The surface covered by the binder ran from the end of a helix across neighbouring loops and strands of the target, a bacterial RNA-binding S4 domain-containing protein. It combined aliphatic side chains with exposed backbone, carboxylates and amides.

Target sequence: MTSHLFTLTNNNEFITLDTLLKLMRLVGSGGEAHAAIQEGIVLVNGAVELQKRKKVRAGDKVEFNGQHLIEVKA

The starting design was a 93-residue minibinder: PSEEEILKAVLQPIIILQRIVFDLMERASLEAARIIFRLVVRLRRRQVREIRRELRRMGLSPEQVRRIIRTVKRSMRSQRRTLREIIRRKARQ

Binder helix 1 lay across target I41, L43, V48 and L50 and reached E63 and Q67, while helix 3 met target E39, N65 and Q67. All structures were generated by modelling, and effects on binding were predicted from them rather than measured. Each mutant carried a replacement in the binder and was compared with the baseline, the best design up to that point.

The Q12M mutant was predicted to perform far worse than the baseline. Q12 in helix 1 had touched target V48 and hydrogen-bonded to the backbone of G46 and V48. The mutant could not be placed reliably, probably because methionine, although similar in length, lacks the amide that made those bonds.

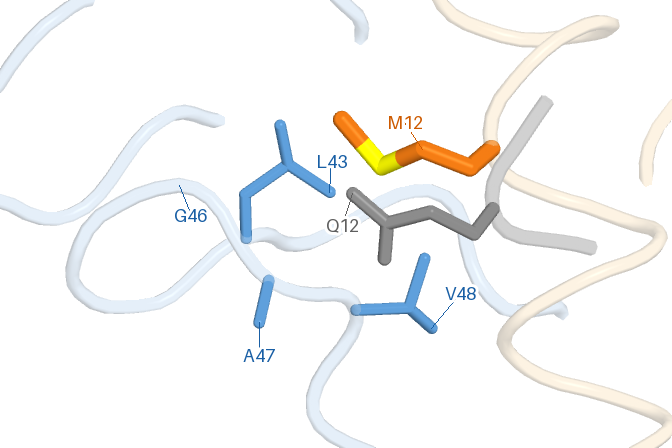
Q12M is shown with the old side chain in gray, the new one in orange, and target L43, G46, A47 and V48 in blue. Only one of the repeated predictions is pictured each time, with dashes for its possible hydrogen bonds; the discussion ignores those that don't recur across predictions.

For F22A, the prediction was essentially unchanged binding. The helix 1 phenylalanine had rested against target Q67, whereas alanine kept no steady contact, suggesting that this packing contributed little. F22 was retained.

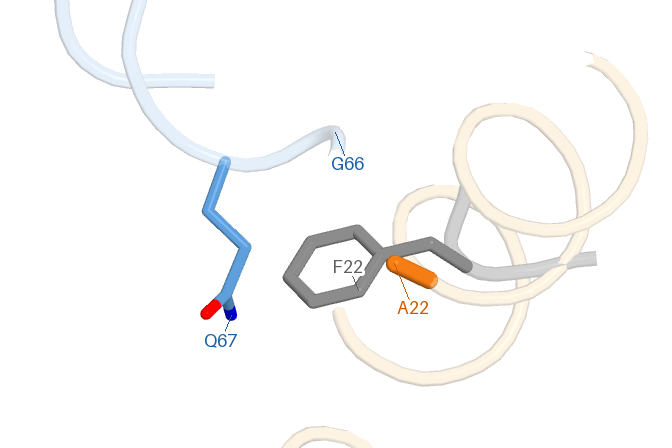
F22A is shown beside target G66 and Q67.

K8Y appeared to hurt predicted binding severely. K8 in helix 1 had lain against target L50, and no dependable bound arrangement emerged with tyrosine. A rigid ring may have fitted poorly where a flexible chain had served, or the lost charge may have mattered.

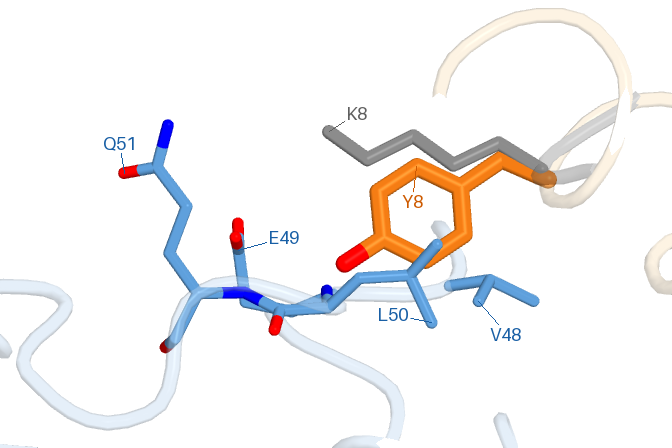
The K8Y mutant is laid onto the earlier design's pose, near target V48, E49, L50 and Q51.

Q79H was classed as an impaired binder in the calculations. Q79 in helix 3 had only grazed target I41 and N65, yet the mutant's placement became uncertain. Such marginal contacts did not explain the decline.

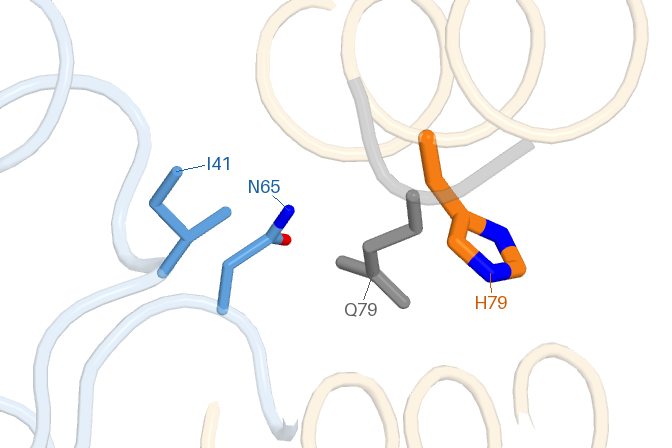
Q79H is shown with target I41 and N65.

With S75R in place, the target was predicted to be engaged far less well. The small helix 3 serine had nestled against target E39 and hydrogen-bonded to its backbone. Arginine gave no convincing complex, suggesting that its bulk outweighed any attraction to the glutamate.

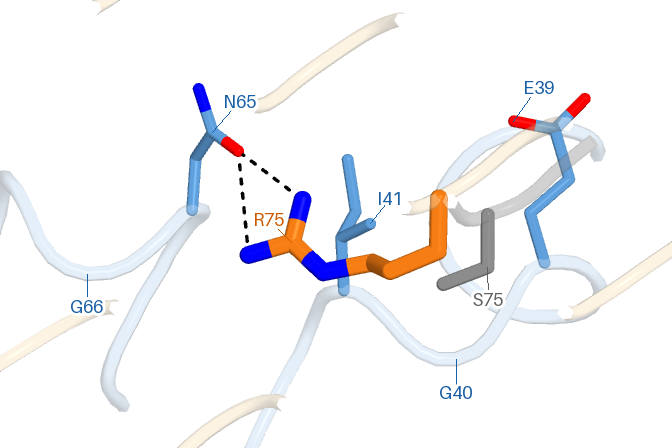
S75R is shown near target E39, G40, I41 and N65.

There was reason to expect much weaker binding from L11H. L11 in helix 1 had made a hydrophobic contact with target V48, and the mutant could not be positioned with confidence. A flat, polar imidazole was probably a poor partner for the valine.

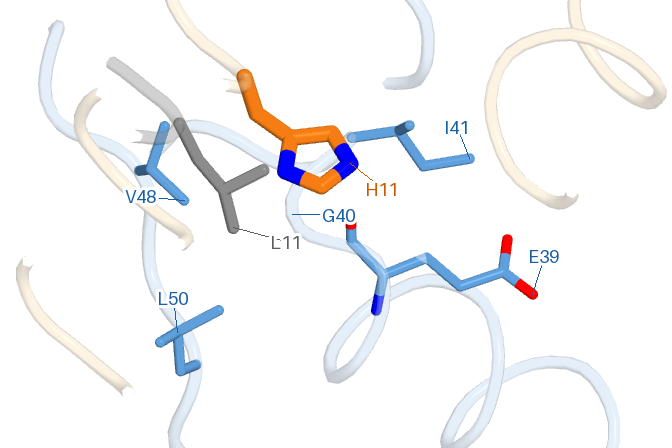
L11H is shown among target E39, G40, I41, V48 and L50.

The S78H mutant performed on par with the baseline in the predictions and was not kept. Like serine, histidine at this helix 3 position hydrogen-bonded to target E39. It also touched target I41, but binder S75 lost its packing against E39, so gain and loss may have cancelled.

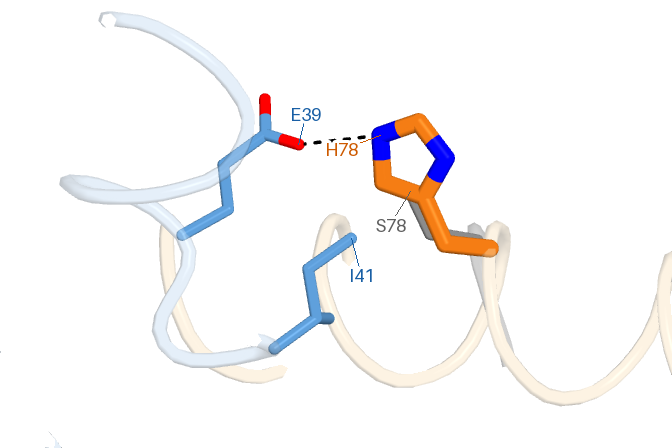
S78H is shown with target E39 and I41.

For R74K, no real change in binding was expected. Both arginine and lysine leaned on target E39 from helix 3, consistent with either long, positively charged side chain suiting this acidic neighbour. The starting design remained the baseline.

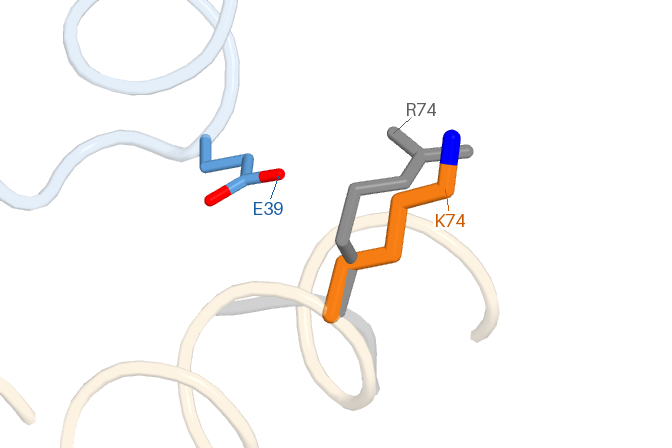
R74K is shown next to target E39.

I15M seemed to help predicted binding and was carried forward. Isoleucine in helix 1 had contacted target I41 and L43; methionine kept both and extended to G40, V48 and N65. Its longer, unbranched chain plausibly followed this largely nonpolar patch more closely. Binder S78 also gained a backbone hydrogen bond with target N65.

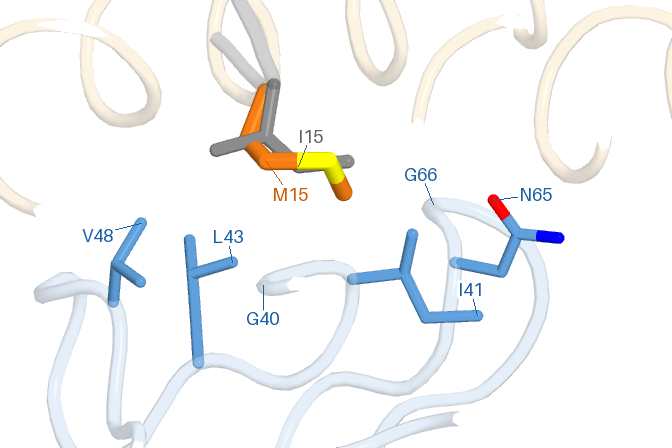
I15M is shown among target G40, I41, L43, V48 and N65.

F22Y was computed to be an improved binder, making I15M/F22Y the baseline. Tyrosine preserved the ring's contact with target Q67, added G66 and hydrogen-bonded to N65. The added hydroxyl offered a likely reason for the gain, which came despite lost packing of binder M15, S75 and S78 against target V48, E39 and I41, respectively.

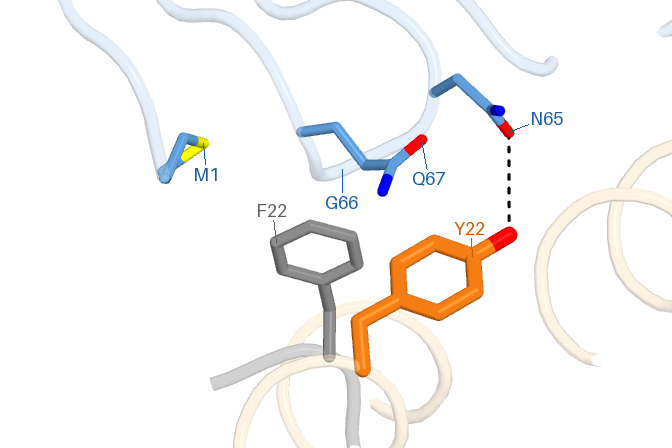
F22Y is shown with target M1, N65, G66 and Q67.

With T82I in place, modelled engagement of the target was poorer. Isoleucine in helix 3 still met target Q67 but could not reproduce the threonine's hydrogen bond to N65, a probable cause of the decline. Elsewhere, binder Y22 lost contact with target Q67, and binder Q12 gained contact with target A47.

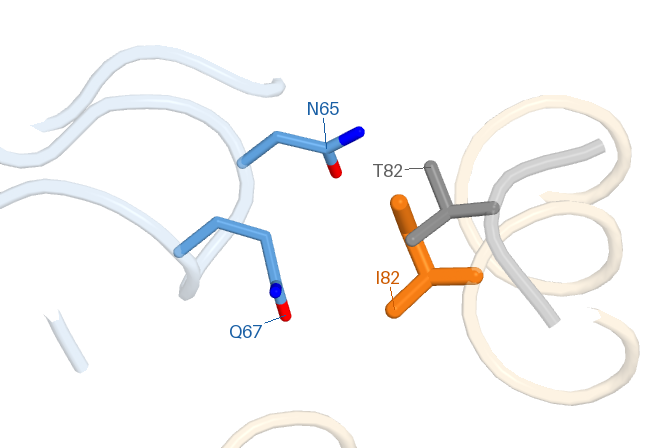
T82I is shown beside target N65 and Q67.

L11V was expected to weaken binding greatly. The leucine had rested on target V48, whereas the valine mutant had no trustworthy placement. Hydrophobicity alone thus seemed insufficient, perhaps because the shorter, β-branched side chain could not reach as far.

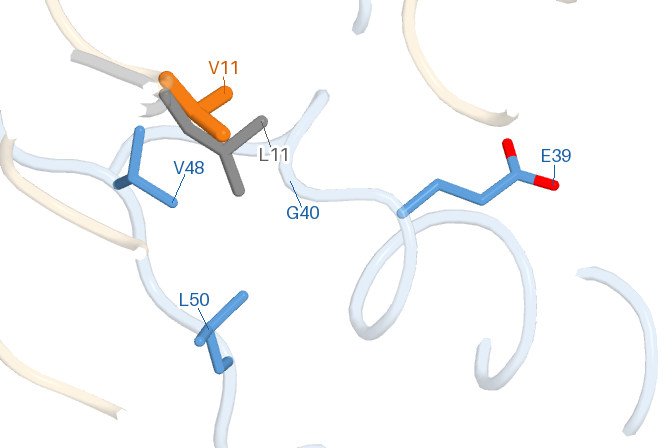
L11V is shown with target E39, G40, V48 and L50.

The S75Y mutant fared far worse than the baseline in the predictions. Serine had bonded to the backbone of target E39, but tyrosine yielded no reliable complex. It too has a hydroxyl, though at the end of a ring that was probably too large for so close an approach.

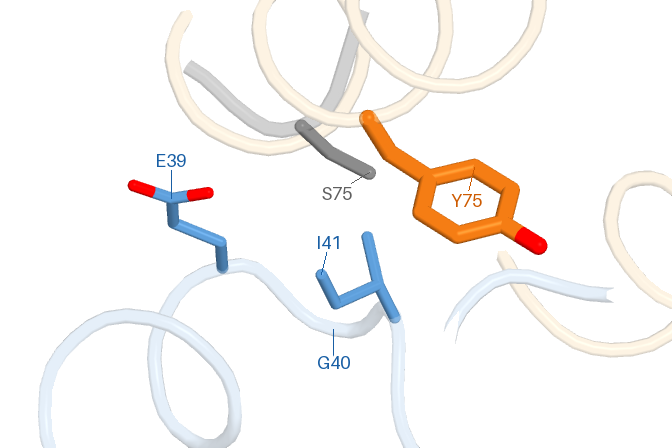
S75Y is shown near target E39, G40 and I41.

For L11T, the forecast was much poorer binding. With threonine replacing the leucine that had contacted target V48, the binder's position was again unresolved. Threonine shares valine's short, branched shape and adds polarity, so it presumably supplied neither the reach nor the nonpolar surface of leucine.

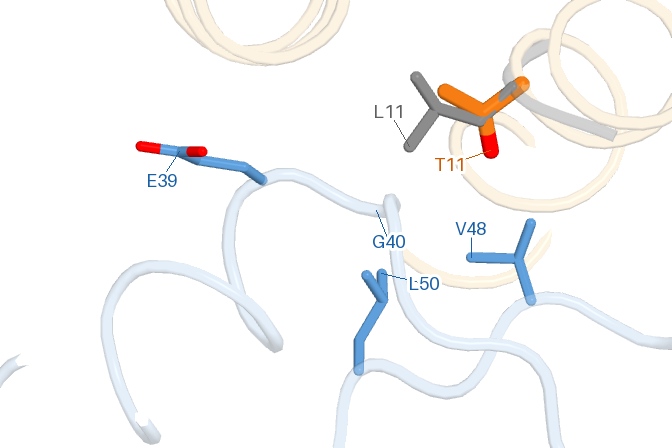
L11T is shown alongside target E39, G40, V48 and L50.

Y22T appeared to hurt computed binding. Tyrosine had bonded to target N65 and lain against G66 and Q67, whereas threonine merely brushed G66. Binder M15 and S75 regained their packing with target V48 and E39, respectively, without making up the difference. A hydroxyl here seemed useful only on a side chain long enough to deliver it.

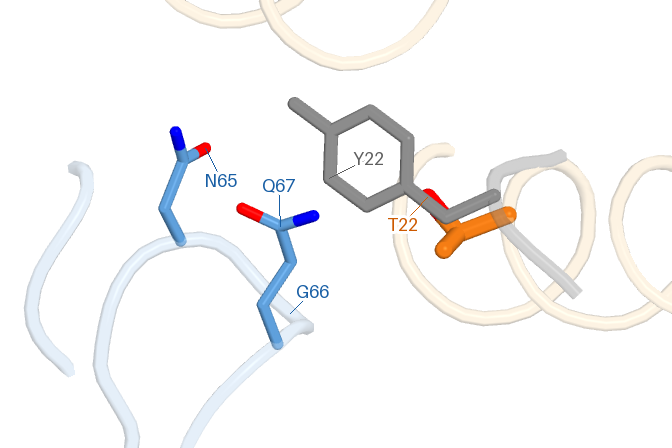
Y22T is shown with target N65, G66 and Q67.

S75N was predicted to be a greatly improved binder, and the baseline became I15M/F22Y/S75N. Serine had hydrogen-bonded to the backbone of target E39, while asparagine bonded to that of both E39 and G40. Its compact amide probably matched the backbone exposed where the target helix ended. Binder M15 regained target V48 but lost G40, and binder Q12 and R74 lost their packing against target V48 and E39, respectively.

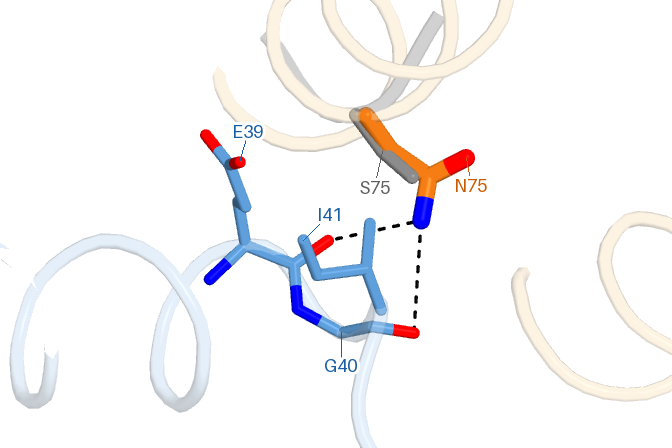
S75N is shown beside target E39, G40 and I41.

With M15R in place, the target was expected to be held less well. Arginine kept methionine's contacts with target I41, L43 and V48 and added N65. Binder R19 gained packing against target E63, while binder S78 lost its hydrogen bond to target E39. That loss, or the cost of placing a charge on a hydrophobic patch, may have outweighed the added contacts.

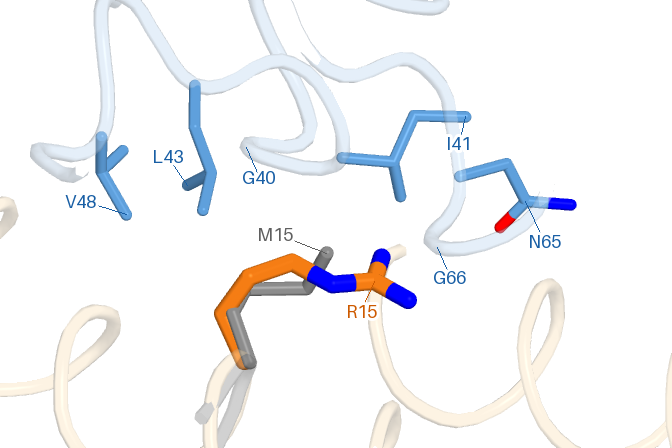
M15R is shown among target I41, L43, V48 and N65.

There were grounds to expect far weaker binding from N75R. The asparagine that had bonded to the backbone of target E39 and G40 was removed, and no credible binding mode remained. As with S75R, the site appeared unable to accommodate a long, charged side chain.

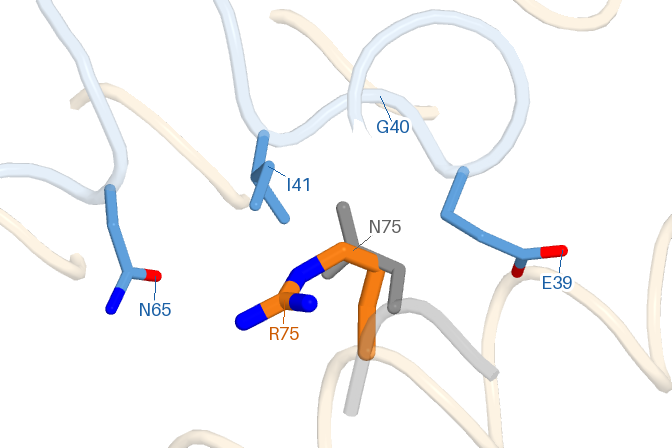
N75R is shown with target E39, G40, I41 and N65.

The T82S mutant was predicted to perform worse than the baseline. Serine stayed against target Q67 but lost the hydrogen bond to N65 despite retaining a hydroxyl, and binder Y22 lost contact with target G66. Threonine's methyl group may have helped to orient its hydroxyl for that bond.

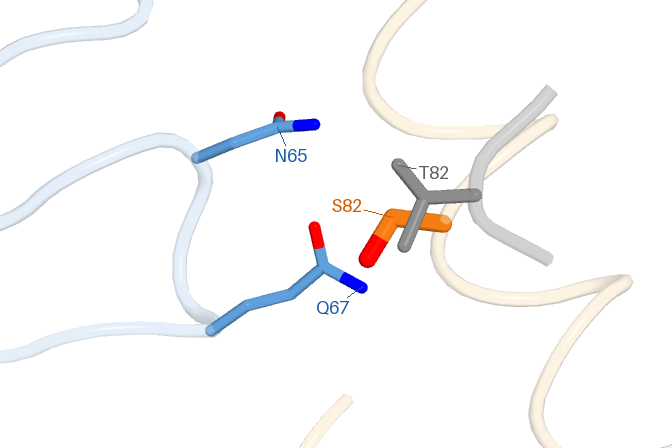
T82S is shown next to target N65 and Q67.

The best design overall was I15M/F22Y/S75N, which had a confidently modelled interface and was predicted to bind far better than the starting design.

Its sequence was: PSEEEILKAVLQPIMILQRIVYDLMERASLEAARIIFRLVVRLRRRQVREIRRELRRMGLSPEQVRRIIRTVKRNMRSQRRTLREIIRRKARQ

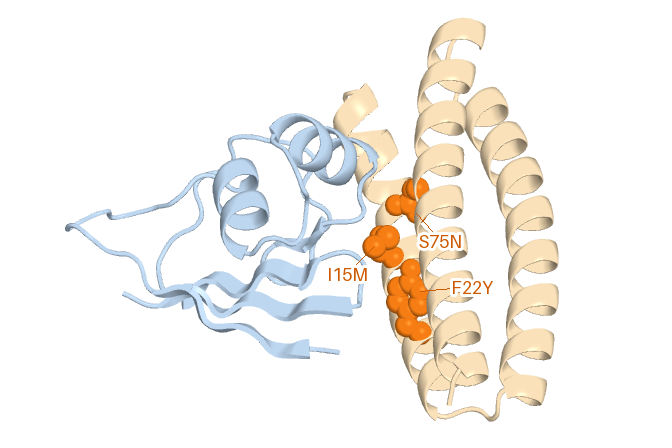
The whole final complex is shown with the target in pale blue, the binder in pale orange, and side chains that differ from the start as orange spheres.

Taken together, the predictions favoured a binder that covered the target's aliphatic patch and hydrogen-bonded to the backbone around it. On helix 1, this meant leucine at position 11 against target V48, glutamine at 12 for the backbone of target G46 and V48, and a flexible, nonpolar methionine at 15 over target I41, L43 and V48. Lysine was preferred to tyrosine at position 8, beside target L50, and tyrosine was the best residue tried at 22, although its contact in the final model was with target G66 alone. Binder E4 and L7 also met target L50, E4 bonded to target Q51, and binder R19 formed a salt bridge with target E63, but these positions were not varied.

On helix 3, the predictions favoured compact polar side chains, above all asparagine at position 75 for the backbone of target E39 and G40, along with threonine at 82 for target N65. Positions 74 and 78 tolerated the replacement tried at each. The changes they disfavoured were bulky residues at 75, shorter or polar ones at 11, loss of the amide at 12, arginine at 15, threonine in place of tyrosine at 22, histidine at 79, and replacements at 82 that gave up the hydrogen bond to target N65.